# Changing an antibody Fv against a Microvirga protein

The target is a putative transcriptional regulator from Microvirga: MHKKSPNEVDRHIGGRVKARRVTLGMSQEKLASALGITFQQIQKYEKGTNRIGASRLLQIAGILDVNFEFFFEGLPGLRAGGLTDDSLMAEFLNRSDSRRIVRGFLNLKDDEARQKVADLVDWLATSR

The starting Fv, with heavy (HC) and light (LC) chains each numbered sequentially: VH: EVQLVQSGAEVKKPGASVKVSCKASGYTSTNRLVYWVRQAPGQGLEWIGEIWIYNGKKNFNEKFKSRATLTVDTSTSTAYLELSSLRSEDTAVYYCARKFRDYYWGQGTLVTVSS VL: DIQMTQSPSSLSASVGDRVTITCKASQNIEDFLAWFQQKPGKAPKGLIYSASRLSSGVPSRFSGSGSGTDFTLTISSLQPEDFATYYCQQDYGTRTTFGQGTKVEIK

All structures and binding outcomes here are computed rather than measured.

## Trial 1: HC N31S, K57R; LC F32Y, Y92K

These changes are predicted to strengthen binding, and the variant becomes the reference, the design to beat. LC Tyr32 keeps the ring's packing on target Gly25, Met26 and Ser27 while adding a hydrogen bond to Arg21. LC Lys92 retains its backbone bond to target Ser27, and its positive charge pairs with Glu29.

HC Ser31 hydrogen-bonds to the target's Gly62 backbone, where asparagine had no steady partner, and HC Arg57 settles against target Ala34, Leu35 and Gly36. Any of these gains could contribute.

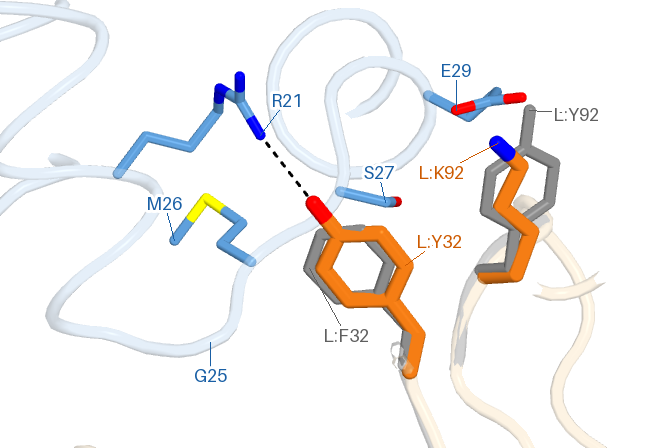
LC F32Y and Y92K (old side chains gray, new orange) with target Arg21, Gly25, Met26, Ser27 and Glu29 (blue). The close-ups each come from a single predicted structure, whose polar contacts are dashed; the text follows the consensus of the predictions, so the two can differ.

## Trial 2: HC Y27L, W52G; LC D91Y

Predicted binding weakens sharply, so the reference stands. Glycine removes the HC Trp52 ring that covers target Met26, Lys30, Ala34 and Ile63, and LC Tyr91 lacks the charge that paired with target Lys30. The variant cannot be placed reliably, so these losses are only plausible causes.

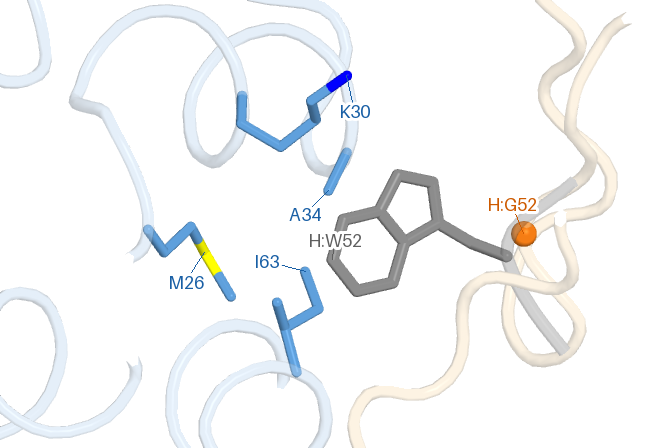
HC W52G, laid onto the reference pose, with target Met26, Lys30, Ala34 and Ile63.

## Trial 3: HC N59H; LC Y32F

The pair leaves predicted binding about the same and is not kept. HC His59 rests against target Ser33 instead of hydrogen-bonding to it, and LC Phe32 loses the bond to target Arg21. Neither bond seems essential, although a new one from HC Arg57 to target Ala34 may compensate.

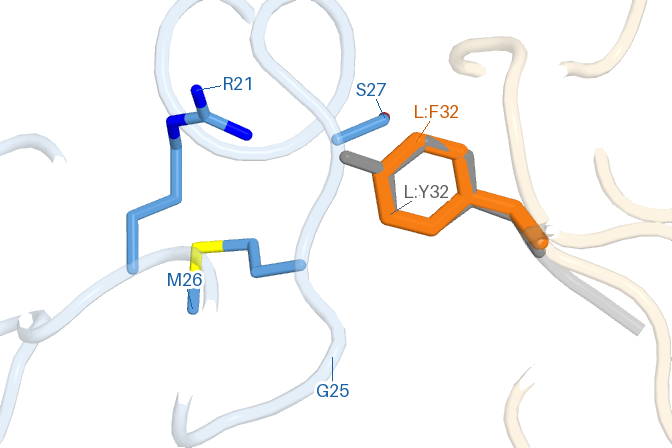
LC Y32F with target Arg21, Gly25, Met26 and Ser27.

## Trial 4: HC Y35S; LC Y32G

Again the prediction hardly moves, and the reference stays. HC Tyr35 only grazes target Lys30, but removing the LC Tyr32 ring sacrifices both packing and a hydrogen bond. Contacts gained elsewhere, including HC Phe100 against target Met26, may offset the loss.

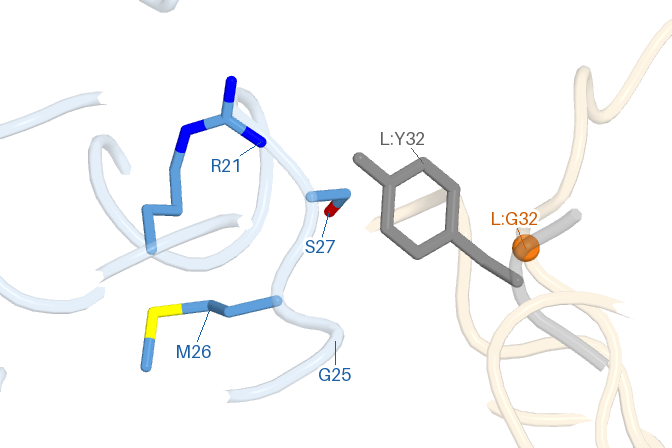
LC Y32G with target Arg21, Gly25, Met26 and Ser27.

## Trial 5: HC Y27H, S31K, L33E, W52T

Binding is predicted to hold steady, and nothing carries forward. This is surprising: HC Thr52 packs against only target Ala34, HC Lys31 loses the bond to target Gly62, and the LC Asp91 salt bridge disappears. HC Arg32 now reaches target Leu24 and Met26, perhaps making up the difference.

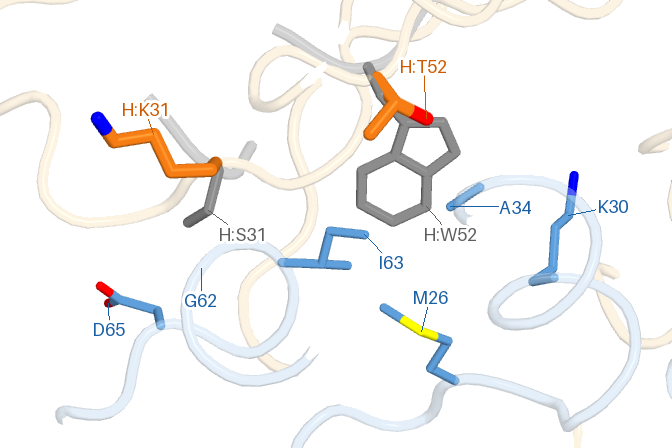
HC W52T and S31K with target Met26, Lys30, Ala34, Gly62 and Ile63.

## Trial 6: HC N55T; LC R53G, D91P, T94G

This set is predicted to weaken binding greatly and is dropped. HC Thr55 preserves the bond to target Ala34, so suspicion falls on CDR-L3. There LC Pro91 gives up the salt bridge to target Lys30, and LC Gly94 loses packing on target Glu29 and Ser33. Rigid proline and flexible glycine may also disturb the loop's shape.

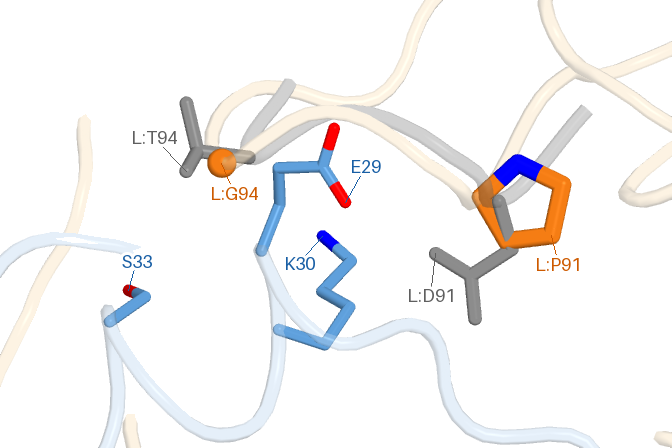
LC T94G and D91P with target Glu29, Lys30 and Ser33.

## Trial 7: HC F100V; LC R53T

Predicted binding is essentially unchanged, leaving the reference in place. The smaller HC Val100 scarcely reaches target Leu24, and LC Thr53 loses faint contact with target Val22 and Thr23. Those contacts appear to matter little here.

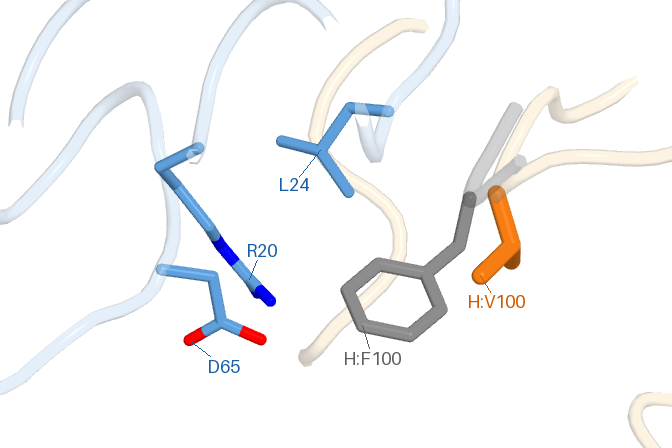
HC F100V with target Arg20, Leu24 and Asp65.

## Trial 8: HC K99A; LC T96D

Together these are predicted to strengthen binding, giving a new reference. LC Asp96 takes over from LC Asp91 as a salt-bridge partner of target Lys30. In CDR-H3, HC Ala99 loses a bond to target Gly25, but HC Phe100 now lies against target Met26 and Lys30, and HC Arg101 bonds backbone to backbone with target Leu24. Removing a positive charge and adding a negative one plausibly makes the site more welcoming to the target's lysine.

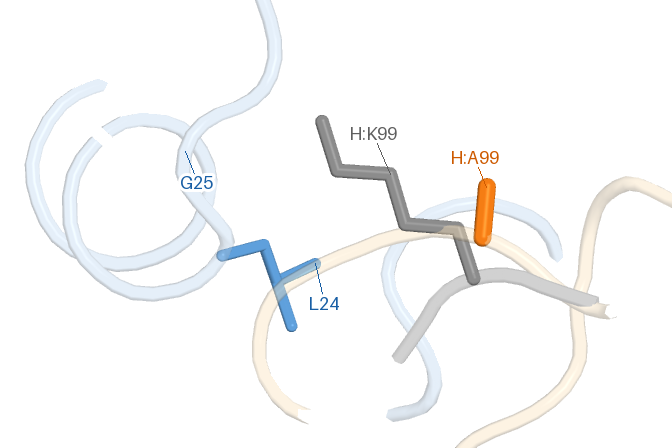
HC K99A with target Leu24 and Gly25.

## Trial 9: HC R101K, Y103S; LC G93S

Predicted binding strengthens, and all three changes join the reference. HC Lys101 keeps the backbone bond to target Leu24 and adds packing there. Although still positive, it avoids arginine's close approach to target Arg20, which may ease repulsion. LC Ser93 preserves a backbone bond to target Lys30, while HC position 103 has no steady contact before or after.

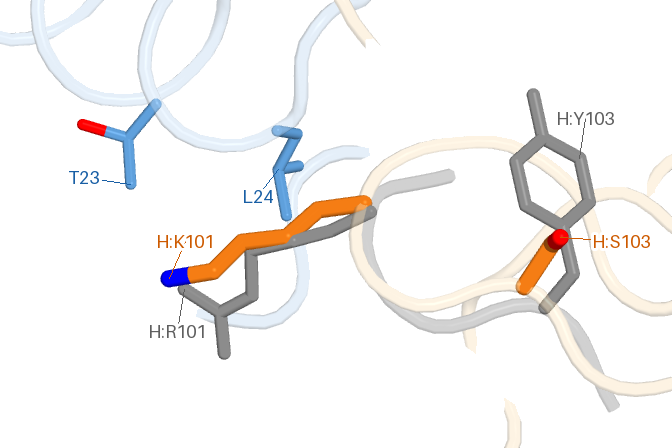
HC R101K and Y103S with target Thr23 and Leu24.

## Trial 10: HC R57F, K101R; LC D91E

The trio is predicted to weaken binding and is set aside. The HC Phe57 ring cannot supply arginine's hydrogen bond to target Ala34, and contact with Leu35 goes too. HC Arg101 loses lysine's packing on target Leu24. LC position 91 remains marginal, making the HC changes the likelier causes.

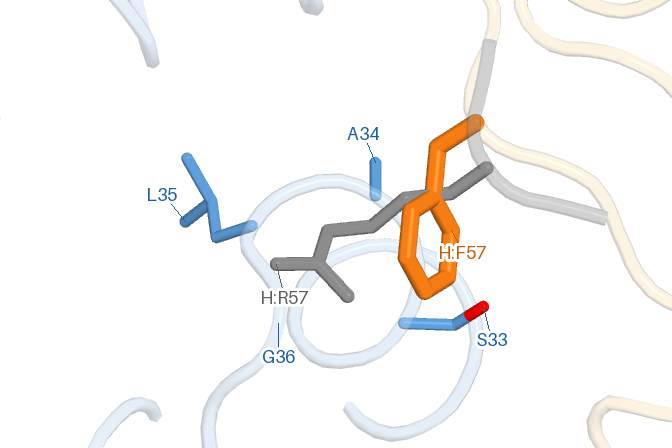
HC R57F with target Ser33, Ala34, Leu35 and Gly36.

## Trial 11: HC V34I, I53T

No real shift in binding is predicted, and the reference holds. Although both positions lie in CDRs, neither makes steady contact with the target, whichever side chain it carries.

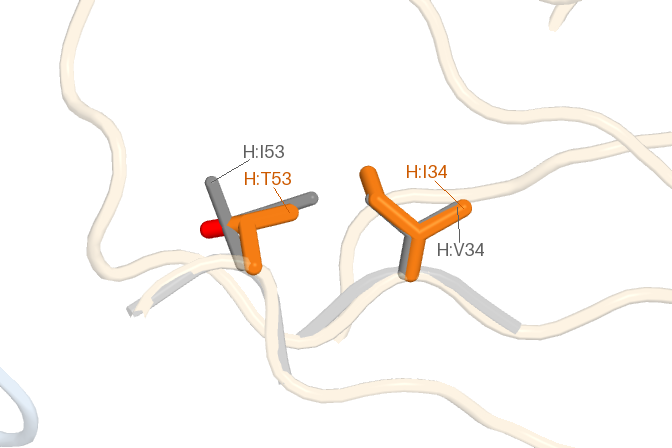
HC V34I and I53T, with the reference laid onto the new pose.

## Trial 12: HC S29L; LC D91E, D96T

Predicted binding stays level, so the changes are not adopted. LC Thr96 loses the salt bridge to target Lys30, but the backbones of LC Glu91 and Thr94 gain bonds to target Ser27 and Lys30, respectively. CDR-L3 seems to have several ways to hold this stretch.

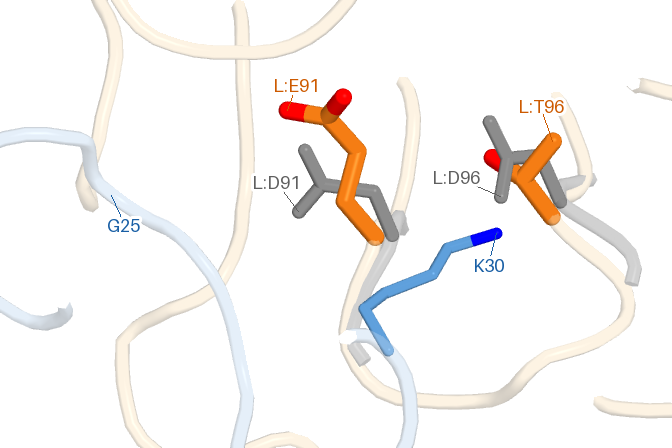
LC D91E and D96T with target Gly25 and Lys30.

## Trial 13: HC W52I; LC S93Y, T94Y

The prediction is for much weaker binding, and the variant is discarded. Of tryptophan's partners, HC Ile52 retains only target Ala34. The new LC tyrosines lean on target Glu29 and Ser33, but the backbone bond from LC position 93 to target Lys30 is gone. Since trial 5 tolerates a small residue at HC position 52, bulk in CDR-L3 may share the blame.

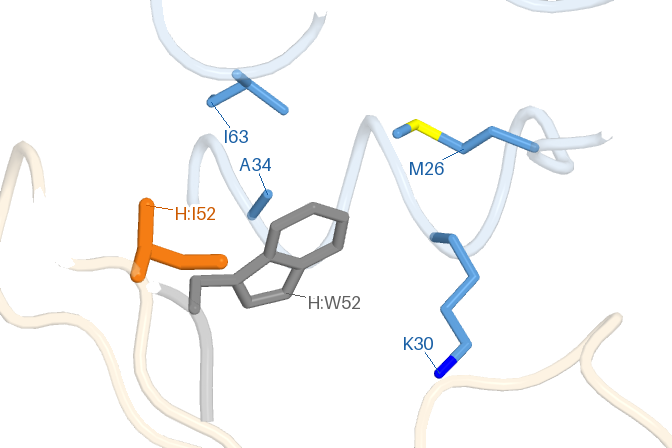
HC W52I with target Met26, Lys30, Ala34 and Ile63.

## Trial 14: HC S31Y, W52Y, R57W; LC Y32S

These changes are predicted to weaken binding severely, and none is kept. They shrink the HC Trp52 ring and replace residues that hydrogen-bond to target Gly62, Ala34 and Arg21. With no trustworthy model of the complex, the new contacts are unknown.

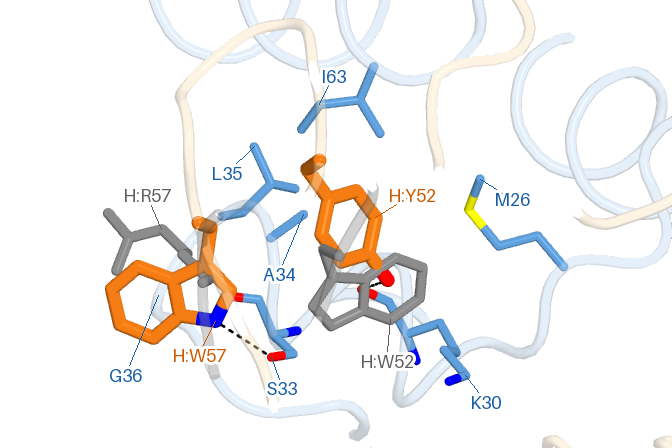
HC W52Y and R57W with target Met26, Lys30, Ser33 to Gly36, and Ile63.

## Trial 15: HC Y54F; LC S93V, T94Y

Binding is predicted to weaken, so the reference remains. Without its hydroxyl, HC Phe54 still covers target Gln59 and Gly62 but loses Ile63. LC Val93 forfeits the backbone bond to target Lys30, and LC Glu30 approaches the similarly charged target Glu29. As in trial 13, larger residues may be displacing CDR-L3.

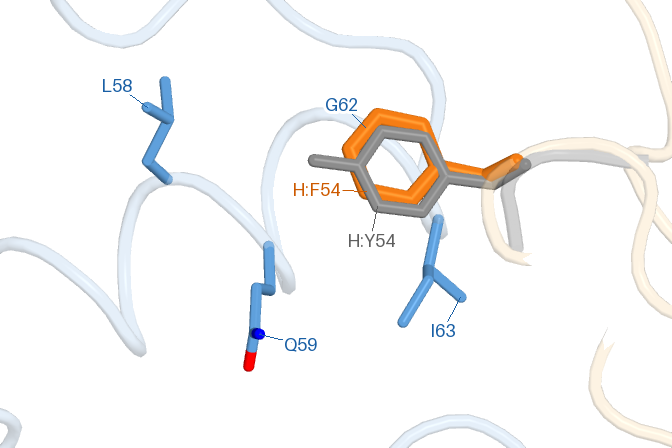
HC Y54F with target Leu58, Gln59, Gly62 and Ile63.

## Trial 16: HC N55D, R57F; LC Y32L, Y49F

Predicted binding weakens steeply, and the set is rejected. Both HC positions lose their hydrogen bonds to the target's Ala34 backbone, probably because neither new side chain can donate to a carbonyl. LC Leu32 keeps only target Ser27, while the framework change at LC position 49 alters little in the contacts.

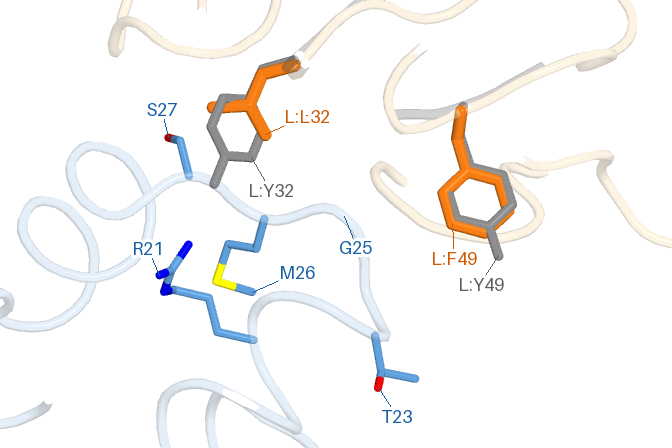
LC Y32L and Y49F with target Arg21, Thr23, Gly25, Met26 and Ser27.

## Trial 17: HC L33D, R57L; LC Y32N

This combination is also predicted to weaken binding greatly and is not retained. HC Leu57 touches target Ala34 without hydrogen-bonding, LC Asn32 packs only against target Ser27, and HC Asp33 finds no steady partner. LC Ser93 also loses its bond to target Lys30. The losses may add up.

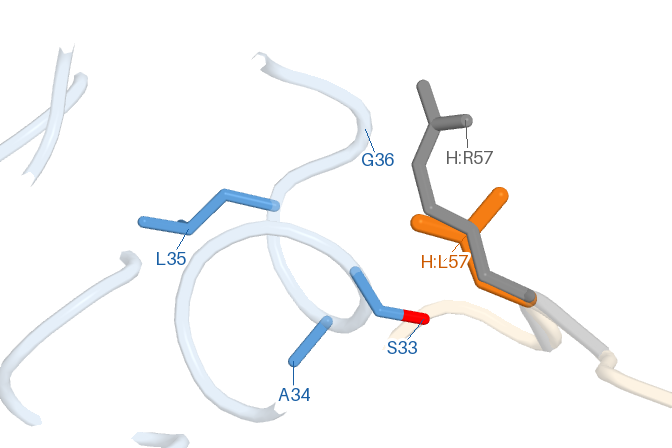
HC R57L with target Ser33 to Gly36, the reference laid onto the new pose.

## The resulting design

The best design comes from trial 9 and is predicted to bind far more strongly than the start. It carries HC N31S, K57R, K99A, R101K and Y103S, with LC F32Y, Y92K, G93S and T96D.

Its sequence: VH: EVQLVQSGAEVKKPGASVKVSCKASGYTSTSRLVYWVRQAPGQGLEWIGEIWIYNGRKNFNEKFKSRATLTVDTSTSTAYLELSSLRSEDTAVYYCARAFKDSYWGQGTLVTVSS VL: DIQMTQSPSSLSASVGDRVTITCKASQNIEDYLAWFQQKPGKAPKGLIYSASRLSSGVPSRFSGSGSGTDFTLTISSLQPEDFATYYCQQDKSTRDTFGQGTKVEIK

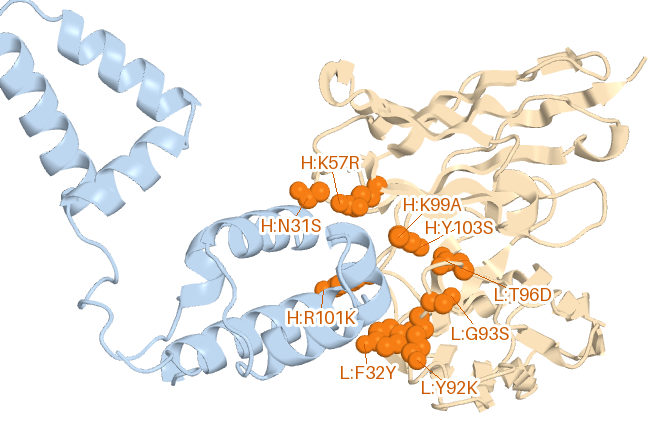
The final complex, with the target pale blue, the binder pale orange and changed side chains as orange spheres.

## What this target wants

The predictions favor surrounding target Lys30 with acidic groups (HC Glu50, LC Asp96) and aromatic rings (HC Trp52, Phe100). They also favor hydrogen-bond donors at HC positions 55 and 57 for the target's Ala34 backbone. Around these, LC Lys92 pairs with target Glu29, HC Lys101 lies against target Leu24, HC Ser31 and Tyr54 meet target Gly62, and LC Tyr32 covers the target's Gly25 to Ser27 loop.

The predictions disfavor hydrophobic replacements for HC Arg57, bulk at LC positions 93 and 94, and proline combined with glycine at LC positions 91 and 94. Losing the HC Trp52 or LC Tyr32 ring is risky, though each loss is tolerated once alongside new contacts elsewhere. Because every trial combines changes, these preferences remain inferences.